The target is a resolvase/invertase-type recombinase catalytic domain-containing protein from Frankiaceae.

Target sequence: MVIVPDGVRALSFTRHAVGSMRELPVQRAVFTAACEAHGWSAGGSVCQIGRGLRAWWSVVRMVRSGAYDVVVVDTWERMSATEAGQLWVLSLLQRSGVRLLVARDGIDTGEPVGYGLVGALLDIWGREAVAR

Starting minibinder: ITERQIELGKELTELFDEYMEAEDEAAADGEVDADEVFDEYADEMEELANELFFGDADEDDDYFVEEFN

The two are predicted to dock like this:
Amino acid sequence: MVIVPDGVRALSFTRHAVGSMRELPVQRAVFTAACEAHGWSAGGSVCQIGRGLRAWWSVVRMVRSGAYDVVVVDTWERMSATEAGQLWVLSLLQRSGVRLLVARDGIDTGEPVGYGLVGALLDIWGREAVAR
Amino acid sequence: ITERQIELGKELTELFDEYMEAEDEAAADGEVDADEVFDEYADEMEELANELFFGDADEDDDYFVEEFN
């Protein structure tokens, strides 16, 4: 009996510098490898050119619609240079029930250890002190 | 993580929640184009998120990566 393949749809978020696309092939390769390793459907890709977040907001709109179950990025820096921004992204995706895989940094919110670690980091960030 | 970063995160979350509520209402009622709702909120969301995600934009714009061949 084969595993039902229709469950997980993956969306790639990529970023490269203005005027240089040399970083894009490695990010595409990382996404393809992650989909093959996990058996995910490679549903789409969104690319941000340069600094900015317009493409990220498109990712958010796509996952909010229920079209994708996991977002894959290459490294943390593709989304955010600061720890605070990284935690904000994690909290957003957790609220939405969408898995995040940061493939080269080894973060996967879909794994039991990764999920628990994200929760602990959010508590340390300061929500625990306010909420309790 | 600083108090400024916490405040930025709270403000961004509030603005994002307002945007999502407005987009849901537009989708449900058909009164407003969803793309126009996004455009209404996008500039402010990006301004807050840019500082939160990349720090001081004037001095921390190191994310653009251009390498020598």
């Amino acid at each position: 009996m084969v595993i039902v393949p229709d469950g997980v749809r993956a969306l790639s978020f990529t970023r490269h510098a203005v005027g240089s696309m040399r970083e894009l092939p490695v990010q595409r390769a990382v996404f393809t490898a992650a989909c093959e390793a996990h058996g995910w459907s490679a549903g789409g890709s969104v690319c941000q050119i340069g600094r900015g977040l317009r493409a990220w907001w498109s990712v958010v709109r796509m996952v909010r619609s229920g079209a994708y179950d996991v977002v894959v990025v290459d490294t943390w820096e593709r989304m955010s240079a600061t720890e605070a921004g990284q935690l904000w992204v994690l909290s957003l995706l957790q609220r939405s029930g969408v898995r995040l895989l940061v493939a080269r940094d080894g973060i996967d919110t879909g794994e039991p250890v990764g999920y628990g670690l994200v929760g602990a980091l959010l508590d340390i960030w300061g929500r625990e002190a306010v909420a309790r | 993580i600083t108090e400024r970063q916490i405040e930025l995160g709270k403000e961004l979350t509030e603005l994002f929640d307002e945007y999502m509520e407005a987009e849901d209402e537009a989708a449900a009622d058909g009164e407003v184009d969803a793309d126009e709702v996004f455009d209404e909120y996008a500039d402010e969301m990006e301004e807050l998120a840019n500082e939160l995600f990349f720090g001081d934009a004037d001095e921390d714009d190191d994310y653009f990566v251009e390498e020598f061949n």

Nothing here is measured in a lab: every structure and every outcome is a computer prediction.

## Variant 1: D17E and N69Q

The binder's Asp17, in helix 1, forms a salt bridge with target Arg95, while its terminal Asn69 has no lasting contact. Computed against the starting design, the pair is flat for binding, so the start remains the running best. Glu17 keeps the bridge, suggesting that either acid can reach it.

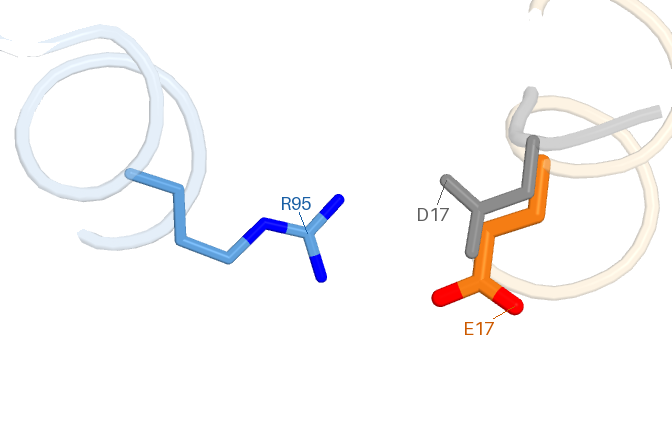
D17E beside target Arg95, with the old side chain in gray, the new one in orange and the target in blue. In every panel, a dashed line is a polar contact in that particular model; only those that persist from model to model count as bonds in the text.

## Variant 2: F54P and A57W

Binder Phe54, in helix 2, rests against target Arg51 and Leu53, while binder Ala57 sits clear. Relative to the running best, the predicted interaction is neither stronger nor weaker. Pro54 loses those contacts, but the binder shifts and its new Trp57 meets target Leu53 and Arg54. One aromatic side chain may be compensating for another.

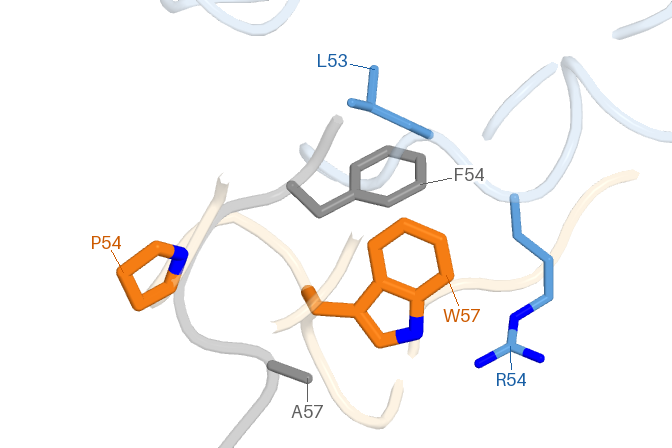
F54P and A57W near target Leu53 and Arg54, with the old binder laid onto the new pose.

## Variant 3: Y63D and E67V

In the binder's tail, Tyr63 has no regular partner and Glu67 pairs with target Arg22. Once both replacements are in, affinity is expected to be unchanged. Asp63 lies against target Arg54 and Val67 gives up the salt bridge, which seems either dispensable or offset.

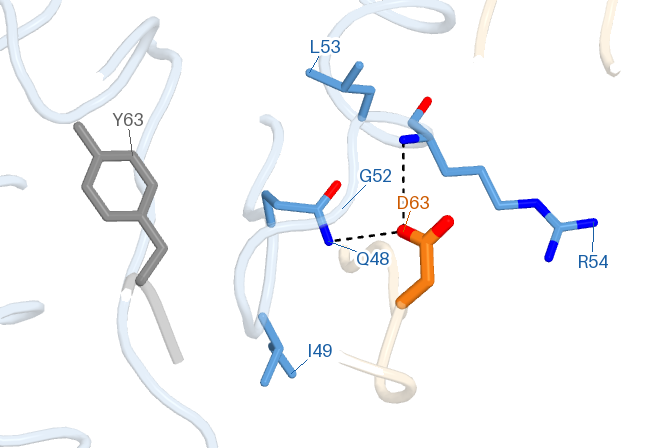
Y63D with target Gln48, Ile49, Gly52, Leu53 and Arg54, the old binder overlaid on the new pose.

## Variant 4: M20L and Y63N

Binder Met20 leans on target Arg64, while the tail's Tyr63 is free. The computed result against the running best is flat for binding. Leu20 keeps the contact and Asn63 finds none, so leucine appears to be an adequate nonpolar substitute for methionine.

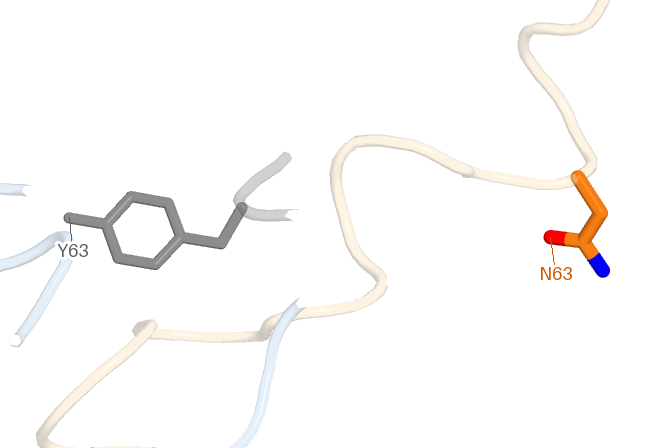
Y63N with the old binder overlaid on the new pose and no target residue close enough to draw.

## Variant 5: E46W and N50Y

In binder helix 2, Glu46 touches target Leu53 and hydrogen-bonds to its backbone, while Asn50 grazes target Arg51 and Leu53. The two aromatics leave the modelled interaction about as strong as the running best's. In a shifted pose, Trp46 lies against target Arg54 and Trp57, and Tyr50 against target Leu53. Added packing may balance the lost hydrogen bond.

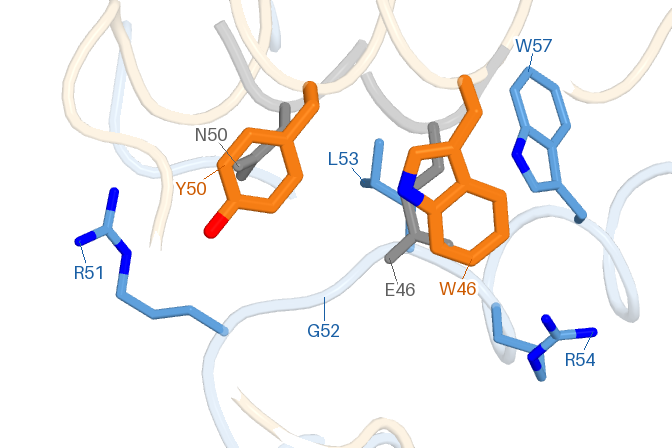
E46W and N50Y among target Arg51, Gly52, Leu53, Arg54 and Trp57.

## Variant 6: D24F, E46D and F64V

The binder's Asp24 pairs with target Arg64, its Glu46 bonds to the backbone of target Leu53, and its Phe64 brushes target Ala17. With all three replaced, predicted affinity holds steady.

Phe24 loses contact, but the binder repositions. Its Asp46 forms a salt bridge with target Arg54 and a hydrogen bond with target Trp57, and its Val64 bonds backbone to backbone with target Cys47. Gains and losses plausibly cancel.

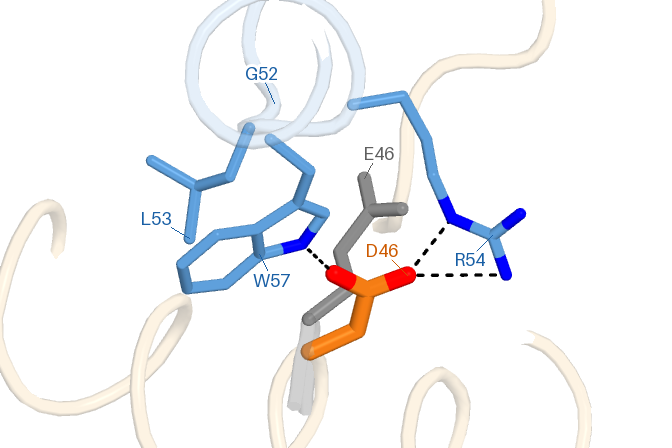
E46D beside target Gly52, Leu53, Arg54 and Trp57.

## Variant 7: D35K, D56R and V65K

Binder Asp35 forms a salt bridge with target Arg61, while binder Asp56 and Val65 skim target Arg51 and Ala17, respectively. Computed against the running best, the added positive charges are neutral for binding. None of the new side chains settles on the target, and binder Phe38 also loses contact with target Arg61. The contacts do not explain why these losses are tolerated.

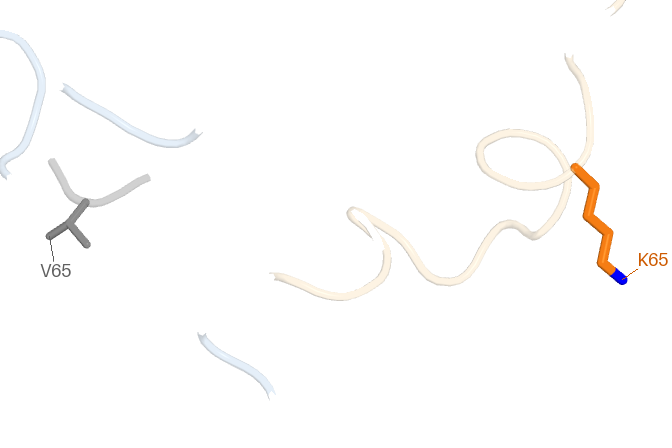
V65K with the old binder superimposed on the new pose and no target residue near enough to show.

## Variant 8: I1L and Y63F

The binder's Ile1 lightly touches target Ala84 and Leu87, and its Tyr63 is unengaged. Relative to the running best, these replacements neither strengthen nor weaken the predicted interaction. Leu1 fits more closely against both target residues and reaches target Trp125, while Phe63 stays free. This extra packing is apparently too little to matter.

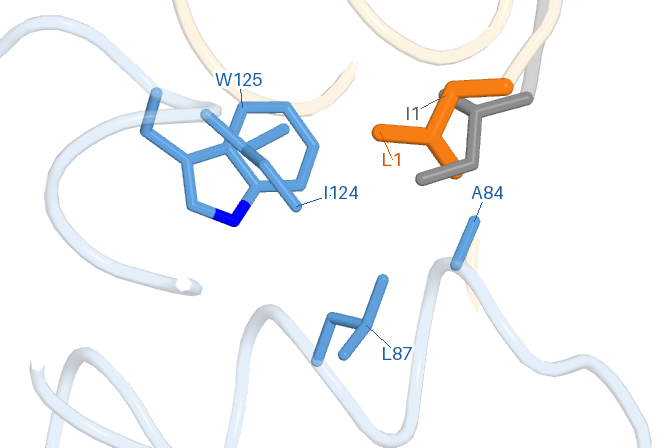
I1L beside target Ala84, Leu87, Ile124 and Trp125.

## Variant 9: D61L and Y63E

In the binder's tail, Asp61 only grazes target Arg51, and Tyr63 has no stable contact. Once both are replaced, expected affinity stays about the same. Leu61 still just brushes the arginine and Glu63 finds no partner, so there is probably little to gain or lose.

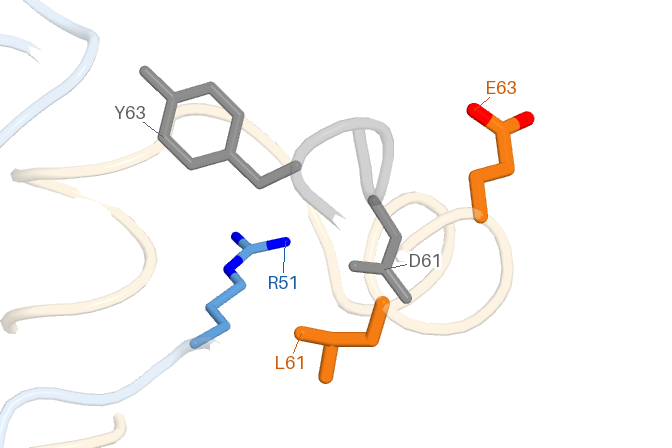
D61L and Y63E with target Arg51, the old binder laid onto the new pose.

## Variant 10: F38D, M45L and E67Q

Binder Phe38 sits against target Trp57 and Arg61, binder Met45 touches the same tryptophan, and binder Glu67 pairs with target Arg22. The computed outcome against the running best is flat for binding.

Leu45 keeps its contact and Gln67 makes none. Asp38 leaves the tryptophan but forms a salt bridge with target Arg61, while binder Glu23 and Asp35 lose theirs to target Arg64 and Arg61, respectively. The new charge pair may cover part of the cost.

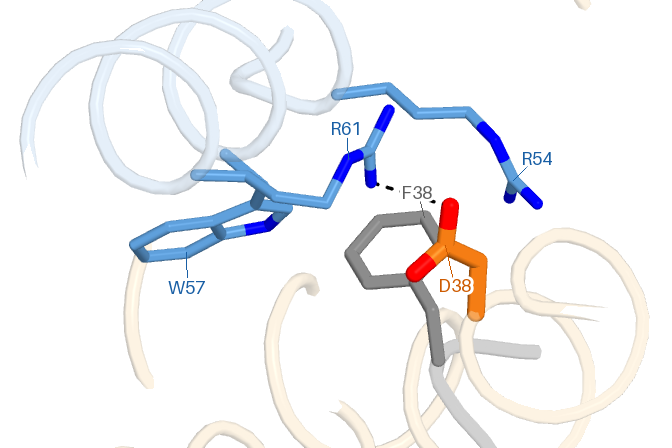
F38D near target Arg54, Trp57 and Arg61.

## Variant 11: M20V and A49S

Binder Met20 rests on target Arg64, and binder Ala49, in helix 2, on target Trp57. Relative to the running best, the pair makes the predicted interaction stronger, and both replacements carry forward into a new running best.

Ser49 stays against the tryptophan and adds a hydrogen bond to it, while Val20 keeps the arginine contact. The binder's Phe16 also reaches target Arg64, its Phe38 meets target Ser58, and its Asp39 pairs with target Arg54. A small hydroxyl that bonds without crowding the ring is a plausible cause, though neither replacement is tested alone.

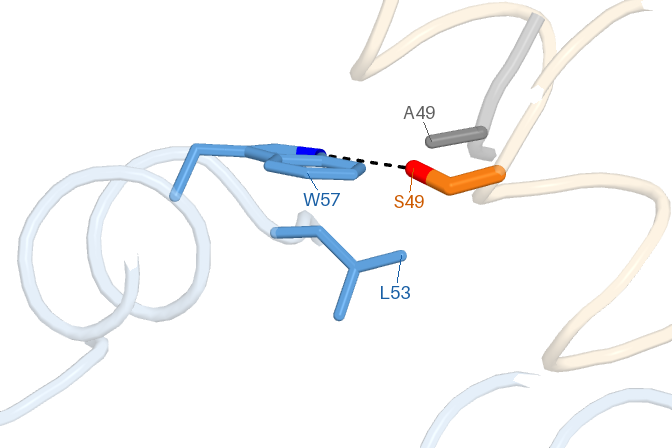
A49S beside target Leu53 and Trp57.

## Variant 12: A34V and E46S

Binder Ala34 skims target Arg61. Binder Glu46 now lies against target Leu53 and Arg54 and hydrogen-bonds to their backbone. With these replacements in the sequence, predicted affinity is unchanged, and neither is kept.

Val34 remains marginal. The pose shifts, with Ser46 still bonded to target Leu53 and binder Asn50 gaining a bond to the backbone of target Arg51. That rearrangement may make up for the shorter side chain.

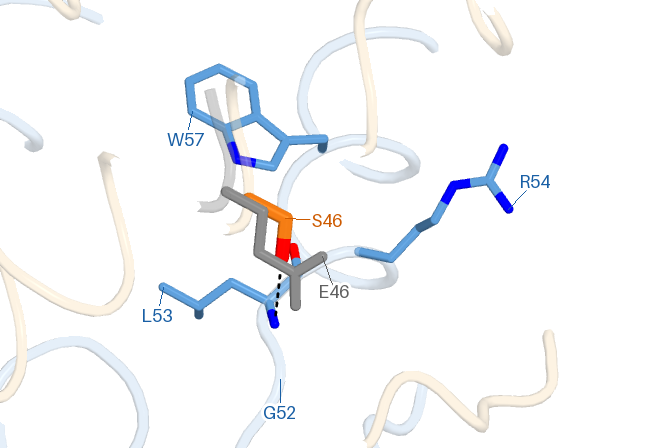
E46S with target Gly52, Leu53, Arg54 and Trp57.

## Variant 13: Q5D and E23L

In binder helix 1, Gln5 touches target Ala84 and Glu23 forms a salt bridge with target Arg64. Computed against the running best, the pair is negative for binding and is dropped.

Asp5 keeps its contact, but Leu23 has no partner. The binder shifts, its Gly9 and Thr13 lose hydrogen bonds to target Trp88, and its Phe16 leaves target Arg64. Either the missing bridge or a new charge beside nonpolar alanine could be unseating the helix.

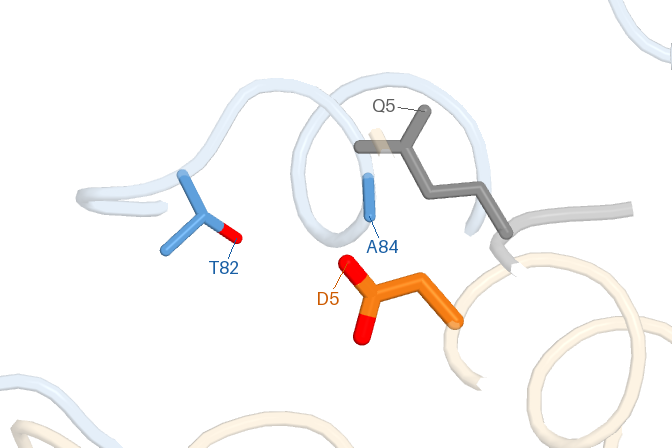
Q5D beside target Thr82 and Ala84.

## Variant 14: D17N and V20R

Binder Asp17 pairs with target Arg95, and binder Val20 touches target Arg64. Relative to the running best, the modelled interaction is no stronger and no weaker. Asn17 loses the bridge and merely brushes target Ala129, while Arg20 brings positive charge close to both target arginines. It still lies against target Arg64, which may soften the penalty, but the contacts do not fully explain this tolerance.

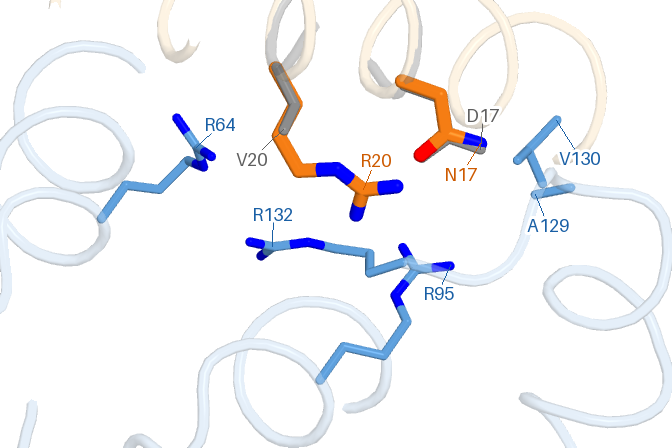
D17N and V20R among target Arg64, Arg95, Ala129, Val130 and Arg132.

## Variant 15: F16V, A42V and N50M

Binder Phe16 nestles among target Trp57, Val60, Arg64, Trp88 and Leu92. The binder's Ala42 touches target Arg54, and its Asn50 grazes target Leu53. Once all three are replaced, affinity is predicted to stay level.

Val16 retains only the tryptophans, Val42 keeps the arginine, and Met50 stretches along target Arg51, Gly52 and Leu53. Packing gained on helix 2 may repay what helix 1 loses.

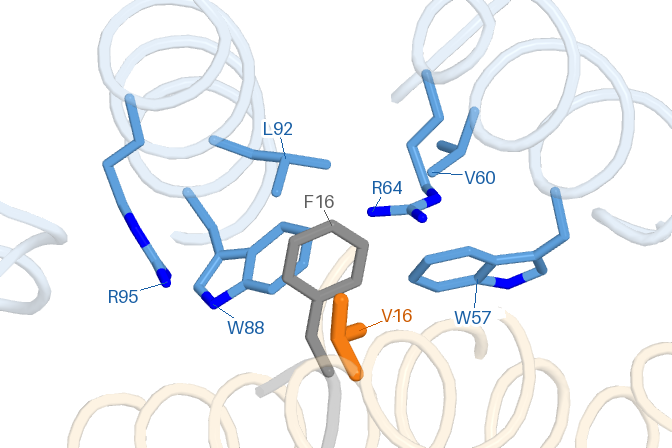
F16V among target Trp57, Val60, Arg64, Trp88, Leu92 and Arg95.

## Variant 16: I1M, G9S and M45L

The binder's Ile1 touches target Ala84, its Gly9 backbone hydrogen-bonds to target Trp88, and its Met45 rests on target Trp57. Computed against the running best, the trio is strongly positive for binding and becomes the new running best.

Met1 extends to target Trp125, Ser9 only skims target Trp88, and Leu45 stays on target Trp57. Binder Glu46 takes over from binder Asp39 in pairing with target Arg54. Serine may steady helix 1, since it is less flexible than glycine. Still, no single replacement can take the credit: similar terminal packing in variant 8 and M45L in variant 10 come with no net gain, and the contacts do not explain so large an effect.

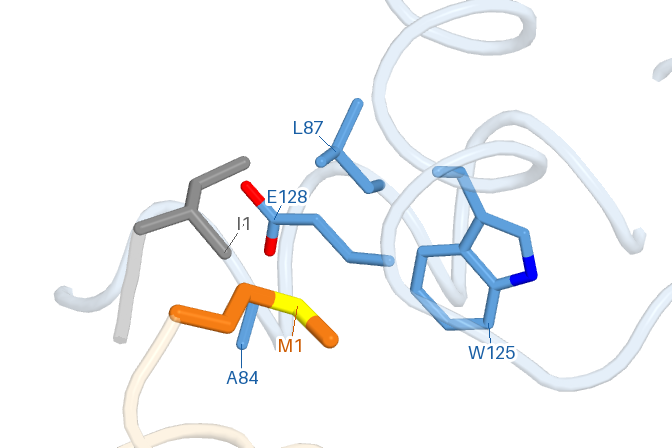
I1M beside target Ala84, Leu87, Trp125 and Glu128.

## Variant 17: F64K and F68V

In the binder's tail, Phe64 brushes target Val18 and Phe68 is free. Relative to the running best, replacing them makes the predicted interaction neither stronger nor weaker, so they stay. Neither Lys64 nor Val68 holds a contact, suggesting that these rings contribute little.

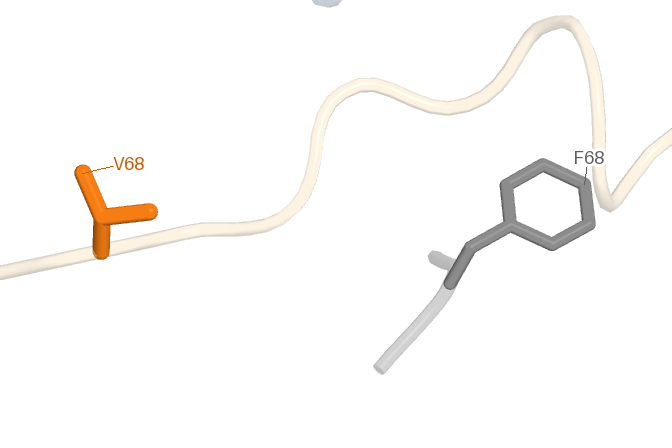
F68V with the old binder overlaid on the new pose and no target residue within drawing range.

## Variant 18: E23D, F64K and F68V

The same tail replacements now accompany a shortening of binder Glu23, which pairs with target Arg64. With all three in place, expected affinity is unchanged. Asp23 preserves the salt bridge, although binder Phe16 loses target Arg64 and binder Asp17 loses target Arg95. The exact length of this acid seems unimportant.

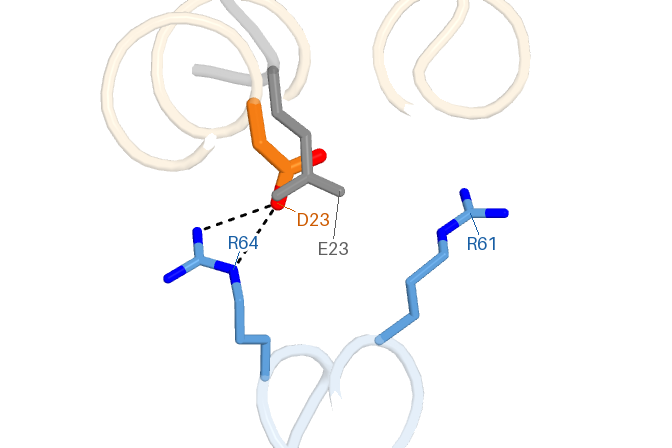
E23D beside target Arg61 and Arg64.

## Variant 19: E46S, F64K and F68V

Here the tail replacements join one at binder Glu46, which bonds to the backbone of target Leu53 and Arg54 and pairs with that arginine's charge. Computed against the running best, the variant is negative for binding and is set aside.

Ser46 makes only glancing contacts, and binder Asp17 loses its bridge to target Arg95, though binder Asp39 regains target Arg54. Because the tail pair alone is neutral, E46S is the likely cause. It may be tolerated in variant 12 because there the glutamate has no salt bridge to lose and the serine keeps a backbone hydrogen bond.

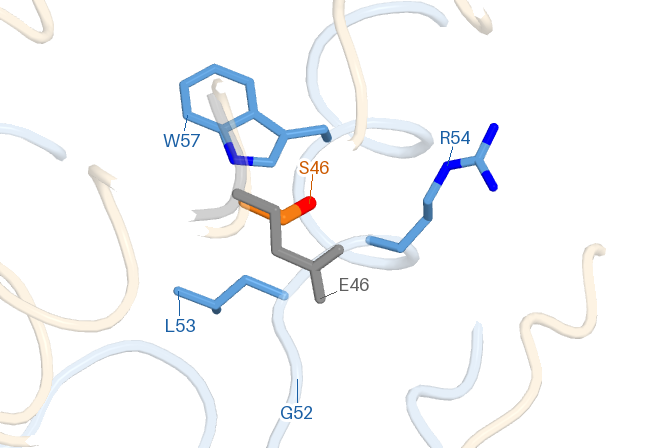
E46S near target Gly52, Leu53, Arg54 and Trp57.

## The final design

The best design overall is variant 16, carrying I1M, G9S, M20V, M45L and A49S. It is predicted to bind far better than the start, and its interface is modelled with confidence.

Final sequence: MTERQIELSKELTELFDEYVEAEDEAAADGEVDADEVFDEYADELEELSNELFFGDADEDDDYFVEEFN

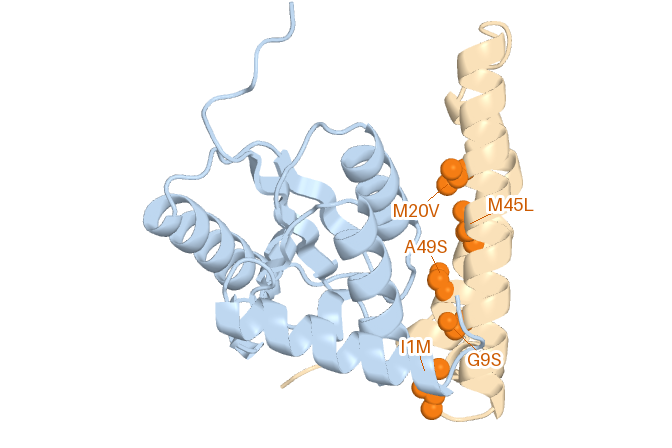
The final complex, with the target in pale blue, the binder in pale orange and side chains that differ from the start as orange spheres.

## What this target wants

The predictions favor a nonpolar face over target Trp57 and Trp88, supplied by binder Leu12, Phe16, Phe38, Leu45, Leu52 and Phe53. Small hydroxyl side chains complement it, with binder Thr13 bonding to target Trp88 and binder Ser49 to target Trp57. Binder Phe53 also makes backbone hydrogen bonds along target Ser80 to Thr82. Binder positions 12, 13, 52 and 53 are never varied, so their importance is inferred from the structure alone.

Around that face, the target's arginines suit acidic partners. The best case is for glutamate at binder position 46, long enough to engage both the backbone and the charge of target Arg54. An acid of either length fits position 23, opposite target Arg64. The favored binder also has methionine at 1, serine at 9 and valine at 20, each supported only in combination.

The predictions argue against shortening binder Glu46 to serine once it holds that salt bridge, and against combining Q5D with E23L. They offer no reward for reworking the binder's tail or adding aromatic bulk near target Leu53.